Mutations in an antibody Fv designed against a Pseudomonas CENP-V/GFA domain-containing protein

The target was a CENP-V/GFA domain-containing protein from Pseudomonas: MLKGSCLCGAVTYEVDTSLEKAIHCHCSMCRKAHGAAFATYTTVSKKSFRFTTGEADVAAYRSSPEVVRTFCRRCGSNLQFLRDGRDTLGLALGSLDSALGALPVDEIFTEAQPSWYQAPVRHG

The starting Fv, numbered sequentially along each chain, was: VH: QVQLVQSGAEVKKPGSSVKVSCKASGYTFTDYSISWVRQAPGQGLEYLGIIHPELGNTNYNEKFKGRVTITADKSTSTAYMELSSLRSEDTAVYYCAREGTPPLKVVEDNDVWGQGTMVTVSS VL: DVVMTQSPLSLPVTLGQPASISCRSSQSLKDDLFGDPLYWFQQRPGQSPRRLIYEASKRDSGVPDRFSGSGSGTDFTLKISRVEAEDVGVYYCMQDLYGHKTFGQGTKLEIK

Here is the predicted structure of the unmutated complex.
């Protein structure tokens, strides 16, 4: 059982499945929604996800004909990336409180990276 | 019953425009997207675009280069597709379809299609 | 644009026998966040299309279990385990990767 929350703690949730990978999305809408070089998601079955507290504080924004983005109305933390007609959701992975081991990472829409973005150099 | 009813057949001259209506009933119109698909005689299906009526968000097939406009009237639960600068190759049956189960529902709904509207473009 | 190529384009089948329709995409349909956005539609003679399969392999409500979808990435298959007279029509695959929907050419299934 994995647990997560928004920044202010008003919204909490549980995920009853293991997580397989992280996905960095560099598209312009994800960058704007998260105020970042990319958004980081993981795929979660809708049936395995539930809000545990504060669901009334969850707001939704339909950012395209087929996409809804949820966030805490109190603090702005992004929570879910949803597409109409799908059995899964994209969980905003930065909202997860439970510890994880390292996940494999995939990147999508790398052609939409902003002009100022440069991947960090890692030190061994 | 969930139903989409389209306007009747039209005969148009090249260079003109056509506007096809799609009236929805039996469900909450603003909860689901409406997409438009056409089929030329003896040919396959071709996607035109989609609208979500809640905010009027649209997305279009680039092939049509701004010739297609999709709108929705929430007060009448009716979607519209307008195709301008008509050519003979635009002769087709035009369908509307409800799709995209709202993200808060866990169980996927079936698609629902209108009966189709024949648009004939001839000189 | 993602091009969807079906084979065969014409499929005469004896009643009670299996049928198989192939659909290949010009690029991978693997969706990193969601299931493969590959769909199968049936259009009976004189009728509007209807969806049979969503996300490559999931049957819509009311679709008989003799219909099955399989495949991933670029190669997808619709199978009918035992063709019935009501299955006559044209079958289309469609991809919906990132909302830019494109259909295959269609496969006309006929009873011989």
């Amino acid at each position: 059982m994995l647990k997560g929350s928004c920044l202010c703690g008003a919204v909490t949730y549980e995920v009853d499945t293991s997580l397989e990978k992280a996905i960095h999305c560099h598209c312009s809408m994800c960058r704007k929604a998260h105020g970042a070089a990319f958004a980081t998601y993981t795929t979660v079955s809708k049936k395995s996800f539930r809000f545990t507290t504060g669901e009334a504080d969850v707001a939704a924004y339909r950012s395209s004909p087929e996409v809804v983005r949820t966030f805490c109305r109190r603090c702005g933390s992004n929570l879910q990336f949803l597409r109409d007609g799908r059995d899964t959701l994209g969980l905003a992975l930065g909202s997860l409180d439970s510890a994880l081991g390292a996940l494999p990472v995939d990147e999508i829409f790398t052609e939409a990276q902003p002009s100022w973005y440069q991947a960090p150099v890692r030190h061994g | 019953q969930v139903q989409l009813v389209q306007s009747g057949a039209e005969v148009k001259k090249p260079g003109s425009s056509v506007k096809v209506s799609c009236k929805a009933s039996g469900y909450t119109f603003t909860d689901y997207s409406i997409s438009w698909v056409r089929q030329a005689p003896g040919q396959g299906l071709e996607y035109l675009g989609i609208i979500h009526p809640e905010l009027g968000n649209t997305n279009y097939n680039e092939k049509f280069k701004g010739r297609v406009t999709i709108t929705a009237d929430k007060s009448t639960s009716t979607a519209y597709m307008e195709l301008s600068s008509l050519r003979s190759e635009d002769t087709a049956v035009y369908y509307c379809a409800r799709e995209g189960t709202p993200p808060l529902k866990v169980v996927e709904d079936n698609d629902v299609w209108g009966q189709g509207t024949m648009v004939t473009v001839s000189s | 644009d993602v091009v969807m190529t079906q084979s065969p384009l014409s499929l005469p089948v004896t009643l009670g026998q299996p049928a198989s329709i192939s659909c290949r995409s010009s690029q991978s349909l693997k969706d990193d966040l969601f299931g493969d956005p590959l769909y199968w539609f049936q259009q009976r003679p004189g009728q509007s299309p209807r969806r049979l399969i969503y996300e490559a392999s999931k049957r819509d409500s009311g679709v008989p279990d003799r219909f099955s979808g399989s495949g991933s990435g670029t190669d997808f298959t619709l199978k009918i385990s035992r063709v019935e007279a009501e299955d006559v029509g044209v079958y289309y695959c469609m991809q919906d990767l990132y909302g830019h929907k494109t259909f295959g050419q269609g496969t006309k299934l006929e009873i011989k």

All structures and effects on binding described here were computed, not measured.

Trial 1, with the starting design as the template, combined heavy-chain I50N and light-chain K101H and was predicted to weaken binding greatly. I50 in CDR-H2 had rested against target P65 and E66, while K101 in CDR-L3 formed a salt bridge with E66. The variant could not be placed reliably, but the pair plausibly cost both nonpolar contact and charge pairing at this loop.

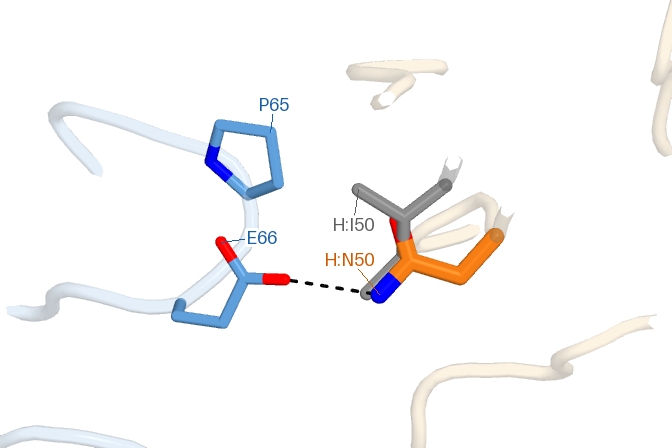
Heavy-chain I50N, with the old side chain in gray, the new one in orange, and target P65 and E66 in blue. Dashes in these pictures mark polar contacts in a single prediction; the text follows the consensus of the predictions, so the two can differ.

Trial 2 paired heavy-chain P103D with light-chain F34T, a combination predicted to be strongly deleterious. P103 in CDR-H3 had contacted target V68 and L82, and F34 in CDR-L1 lay against target F81, R83, R86, T88 and L89. No dependable pose emerged. A charge beside nonpolar residues, the loss of an aromatic ring, or both could have been responsible.

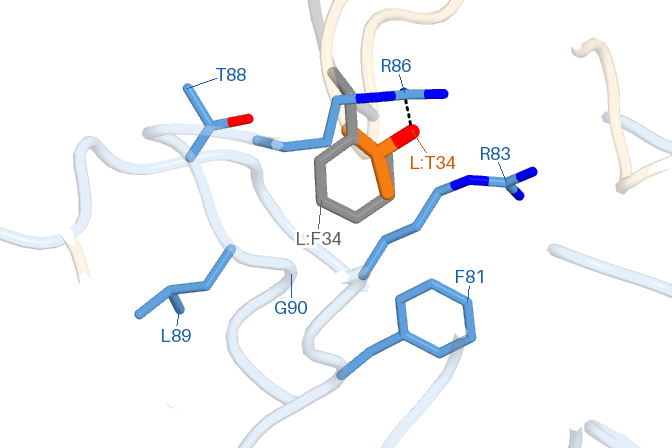
Light-chain F34T among target F81, R83, R86, T88 and L89.

In trial 3, light-chain F34R and E55Q were predicted to impair binding severely. E55 in CDR-L2 had formed a salt bridge with target R86, which light-chain F34 also touched. The new contacts were uncertain, but removing an acid while adding an arginine probably made the surroundings less suitable for R86.

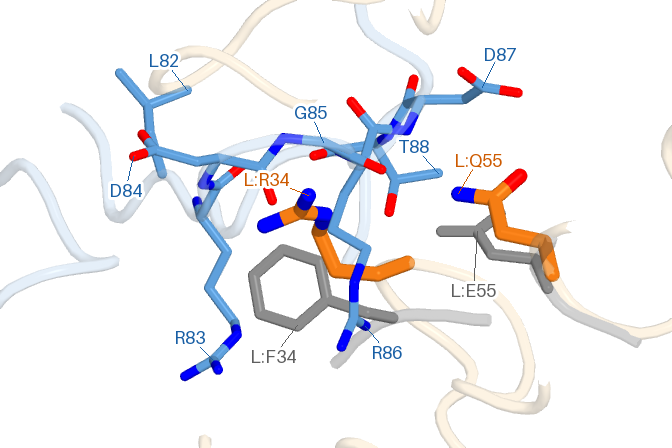
Light-chain F34R and E55Q, overlaid on the template's pose, near target R83, R86 and D87.

Trial 4, heavy-chain L55G, was predicted to weaken binding. This CDR-H2 leucine had only grazed target R62, and the variant had no reliable pose, so the contacts did not explain the result. Glycine may have loosened the loop.

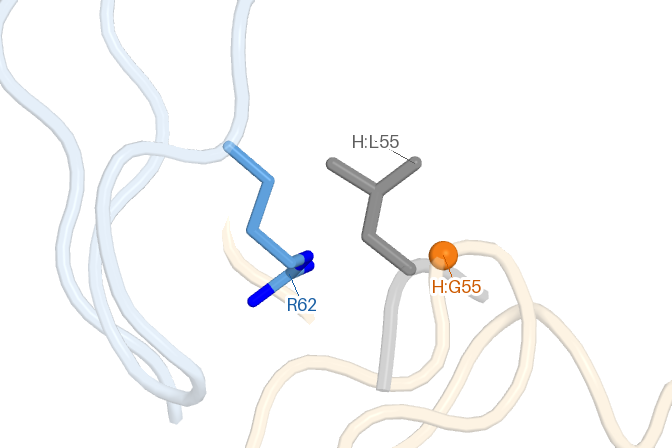
Heavy-chain L55G beside target R62.

Trial 5 introduced heavy-chain P103R and light-chain L33R, which together were predicted to be deleterious. L33 in CDR-L1 had nestled against target I23, Y41 and F81. Both mutations put long, charged side chains at largely nonpolar sites, a likely mismatch, although the resulting binding mode was unresolved.

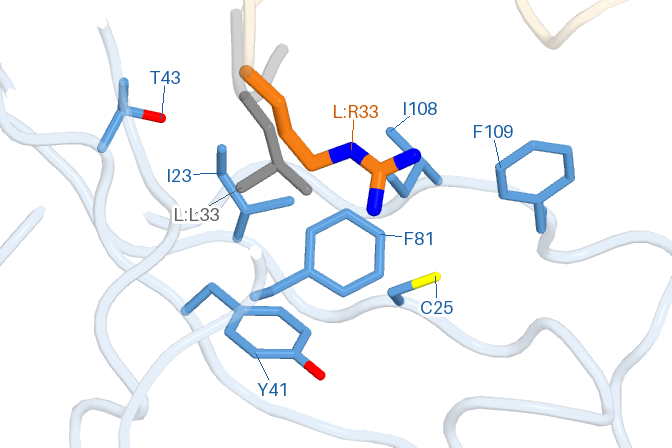
Light-chain L33R with target I23, Y41, T43 and F81.

Light-chain L33S alone, in trial 6, was predicted to weaken binding sharply. Besides its side-chain contacts, L33 had made a backbone hydrogen bond to target T43. The variant's placement was uncertain, but serine could in principle keep that bond, suggesting that leucine's hydrophobic bulk mattered.

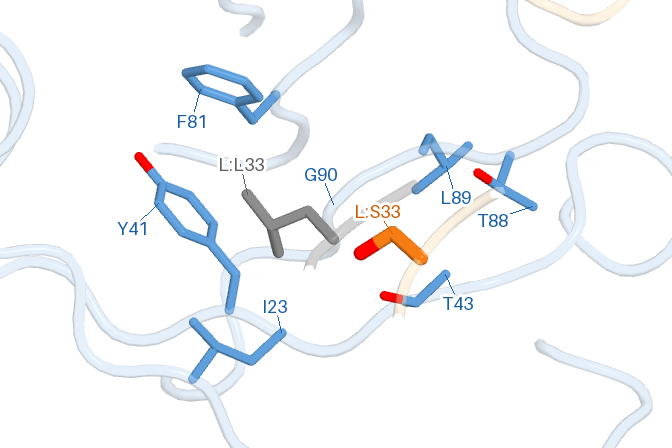
Light-chain L33S, overlaid on the template's pose, with target I23, Y41, T43 and F81.

For trial 7, heavy-chain H52Y and light-chain Y39D were predicted to be highly deleterious. H52 in CDR-H2 had hydrogen-bonded to target R62 and touched P65, and Y39 in CDR-L1 had hydrogen-bonded to target R86. Either bond may have been disrupted, but the model gave no trustworthy arrangement to examine.

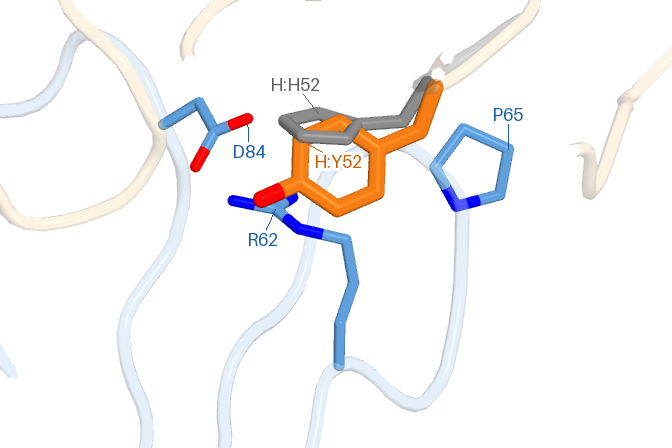
Heavy-chain H52Y, overlaid on the template's pose, near target R62, P65 and D84.

Trial 8 made light-chain G99R and was predicted to impair binding greatly. The CDR-L3 glycine had made only marginal contact with target E66 and R83. Arginine might have crowded the site, repelled R83 or changed the loop's shape; without a reliable pose, the cause remained open.

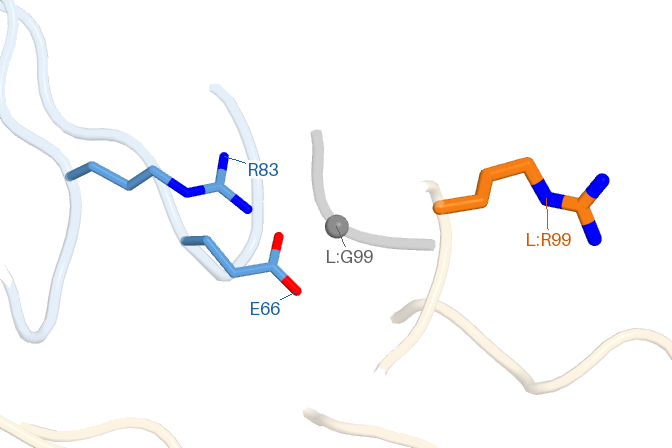
Light-chain G99R near target E66 and R83.

In trial 9, heavy-chain S33F with light-chain D32M was predicted to weaken binding substantially. S33 in CDR-H1 had just brushed target P65, while D32 in CDR-L1 formed a salt bridge with target K21 and touched I23 and I108. The variant could not be positioned with confidence. Phenylalanine may have been too bulky, but neither mutation was tested alone.

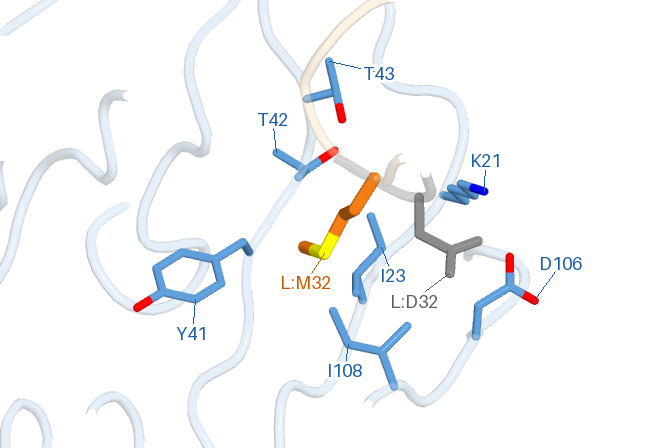
Light-chain D32M, overlaid on the template's pose, with target K21, I23, D106 and I108.

Trial 10, light-chain D32Y, was predicted to strengthen binding greatly, and the variant became the template. Tyrosine gave up the salt bridge to target K21 but lay against I23, D106 and I108, and its backbone hydrogen-bonded to T43. Light-chain L33 and G35 also gained backbone hydrogen bonds to target T88 and R86, respectively. Removing an acid from beside target D106 may have helped, although D32M had done that too in its pair. The ring's fit and a better-seated loop probably contributed.

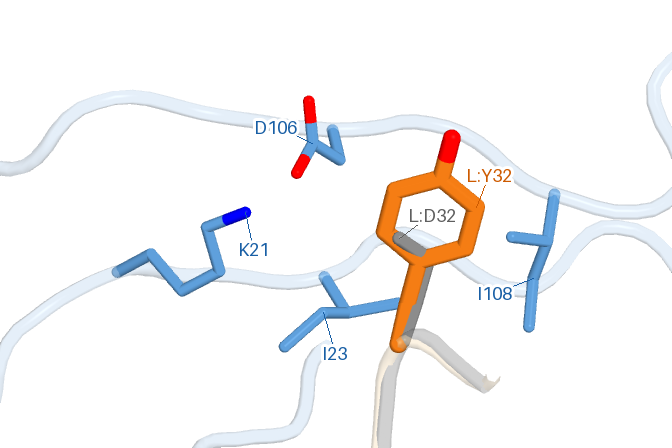
Light-chain D32Y with target K21, I23, D106 and I108.

Heavy-chain T101N and light-chain Y98Q, combined in trial 11, were predicted to be strongly deleterious. N101 in CDR-H3 kept the backbone hydrogen bond to target G85 and added packing there, but Q98 in CDR-L3 lost the tyrosine's contact with target F109 and found no steady replacement. CDR-H3 gained contacts with target K46, K47 and V68, while heavy-chain H52 and N57 and light-chain Y32 lost packing against target P65, S64 and I23, respectively. Losing the aromatic contact may have let the Fv shift, though the two effects were not separated.

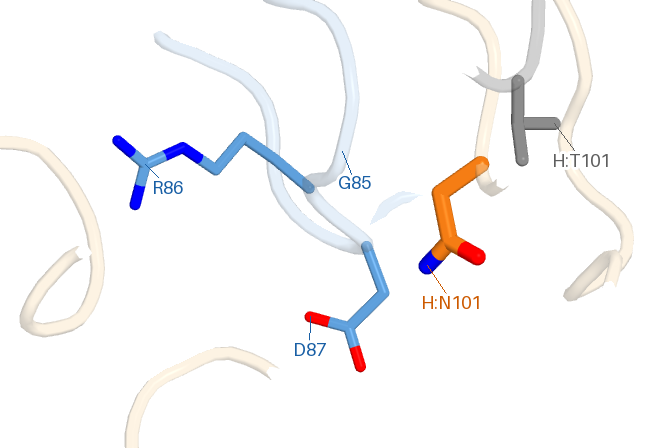
Heavy-chain T101N beside target G85, R86 and D87.

Trial 12 tested heavy-chain V106M, which was predicted to be neutral and was not kept. In the template, this CDR-H3 valine scarcely reached target K47, whereas methionine lay against both K46 and K47. Extra contact with these flexible lysines apparently offered little.

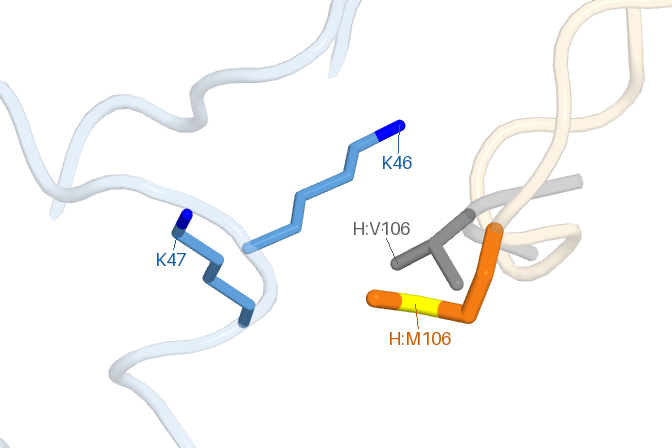
Heavy-chain V106M beside target K46 and K47.

In trial 13, light-chain D96G was predicted to impair binding severely. D96 in CDR-L3 had sat near the similarly charged target E66, so its contacts did not account for the loss, and the variant's pose was uncertain. The aspartate may have supported the loop's conformation in a way glycine could not.

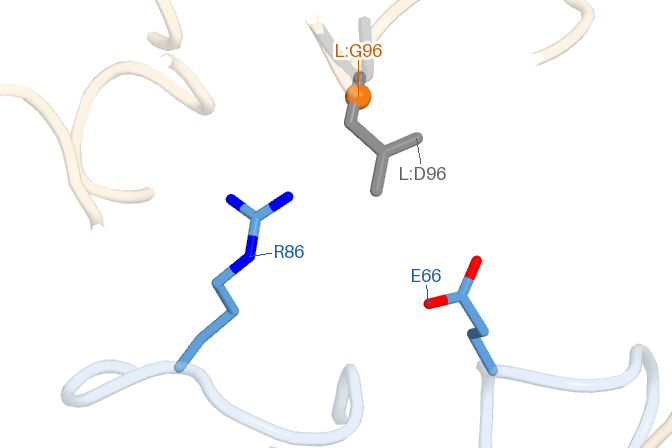
Light-chain D96G, overlaid on the template's pose, near target E66 and R86.

Trial 14, heavy-chain G100S, was predicted to leave binding about the same. The CDR-H3 glycine had lightly touched target D84 and G85; serine contacted D84 and hydrogen-bonded to target E66. The cost of stripping water from polar groups may have offset the new bond. The template stayed as it was.

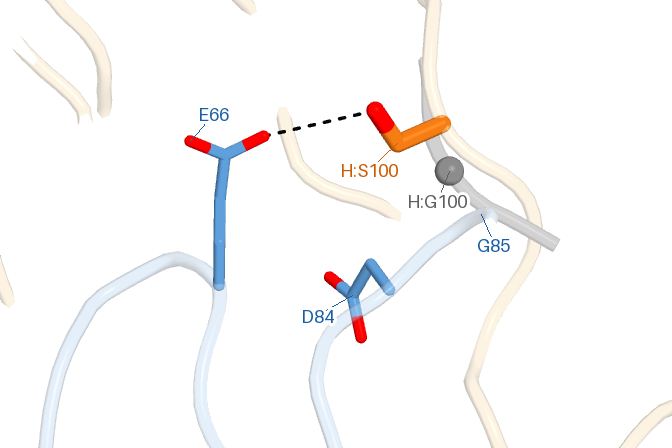
Heavy-chain G100S with target E66, D84 and G85.

Trial 15 combined heavy-chain T101S and P103A, which were predicted to improve binding and were both carried forward. S101 preserved the backbone hydrogen bond to target G85. A103 kept the backbone bond to target K46 and the contacts with V68 and L82, and added a backbone bond to D84 and packing against R83 and D84. Unlike proline, alanine has a backbone NH, and unlike the aspartate and arginine tried earlier, it is small and nonpolar. That may have let CDR-H3 settle closer, although the gain could be credited only to the pair.

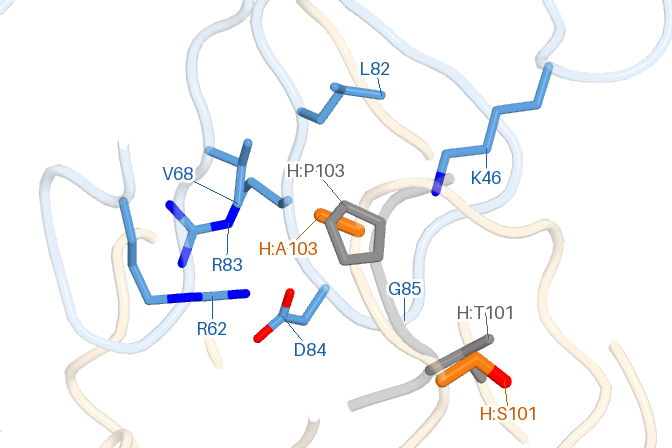
Heavy-chain P103A and T101S with target K46, V68, L82, R83, D84 and G85.

The best design carried light-chain D32Y and heavy-chain T101S and P103A, and was predicted to bind far better than the starting Fv, with a confidently modelled interface: VH: QVQLVQSGAEVKKPGSSVKVSCKASGYTFTDYSISWVRQAPGQGLEYLGIIHPELGNTNYNEKFKGRVTITADKSTSTAYMELSSLRSEDTAVYYCAREGSPALKVVEDNDVWGQGTMVTVSS VL: DVVMTQSPLSLPVTLGQPASISCRSSQSLKDYLFGDPLYWFQQRPGQSPRRLIYEASKRDSGVPDRFSGSGSGTDFTLKISRVEAEDVGVYYCMQDLYGHKTFGQGTKLEIK

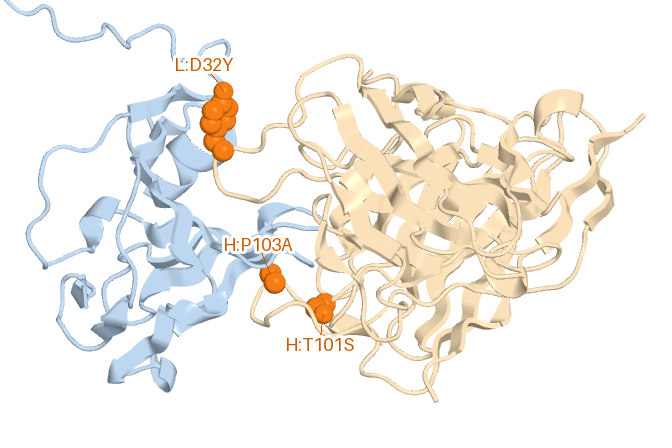
The final complex, with the target in pale blue, the Fv in pale orange and the mutated side chains as orange spheres.

Overall, the predictions favored a run of aromatic and hydrophobic residues in light-chain CDR-L1: tyrosine at 32 against target I23, D106 and I108, leucine at 33 against target I23, Y41 and F81, and probably phenylalanine at 34. In heavy-chain CDR-H3, they favored small, uncharged residues at 101 and 103, with backbone hydrogen bonds to target K46, D84 and G85. Paired mutations also supported, less directly, keeping light-chain Y39 and E55 as partners for target R86, light-chain Y98 against target F109, and heavy-chain I50 and H52 and light-chain K101 around target R62, P65 and E66.

The predictions argued against serine at light-chain 33, and against combinations that put charges at light-chain 33 or 34 or heavy-chain 103. They also favored retaining heavy-chain L55 and light-chain D96 and G99 despite their sparse or seemingly unfavorable contacts, while added contacts at heavy-chain 100 and 106 brought no predicted benefit.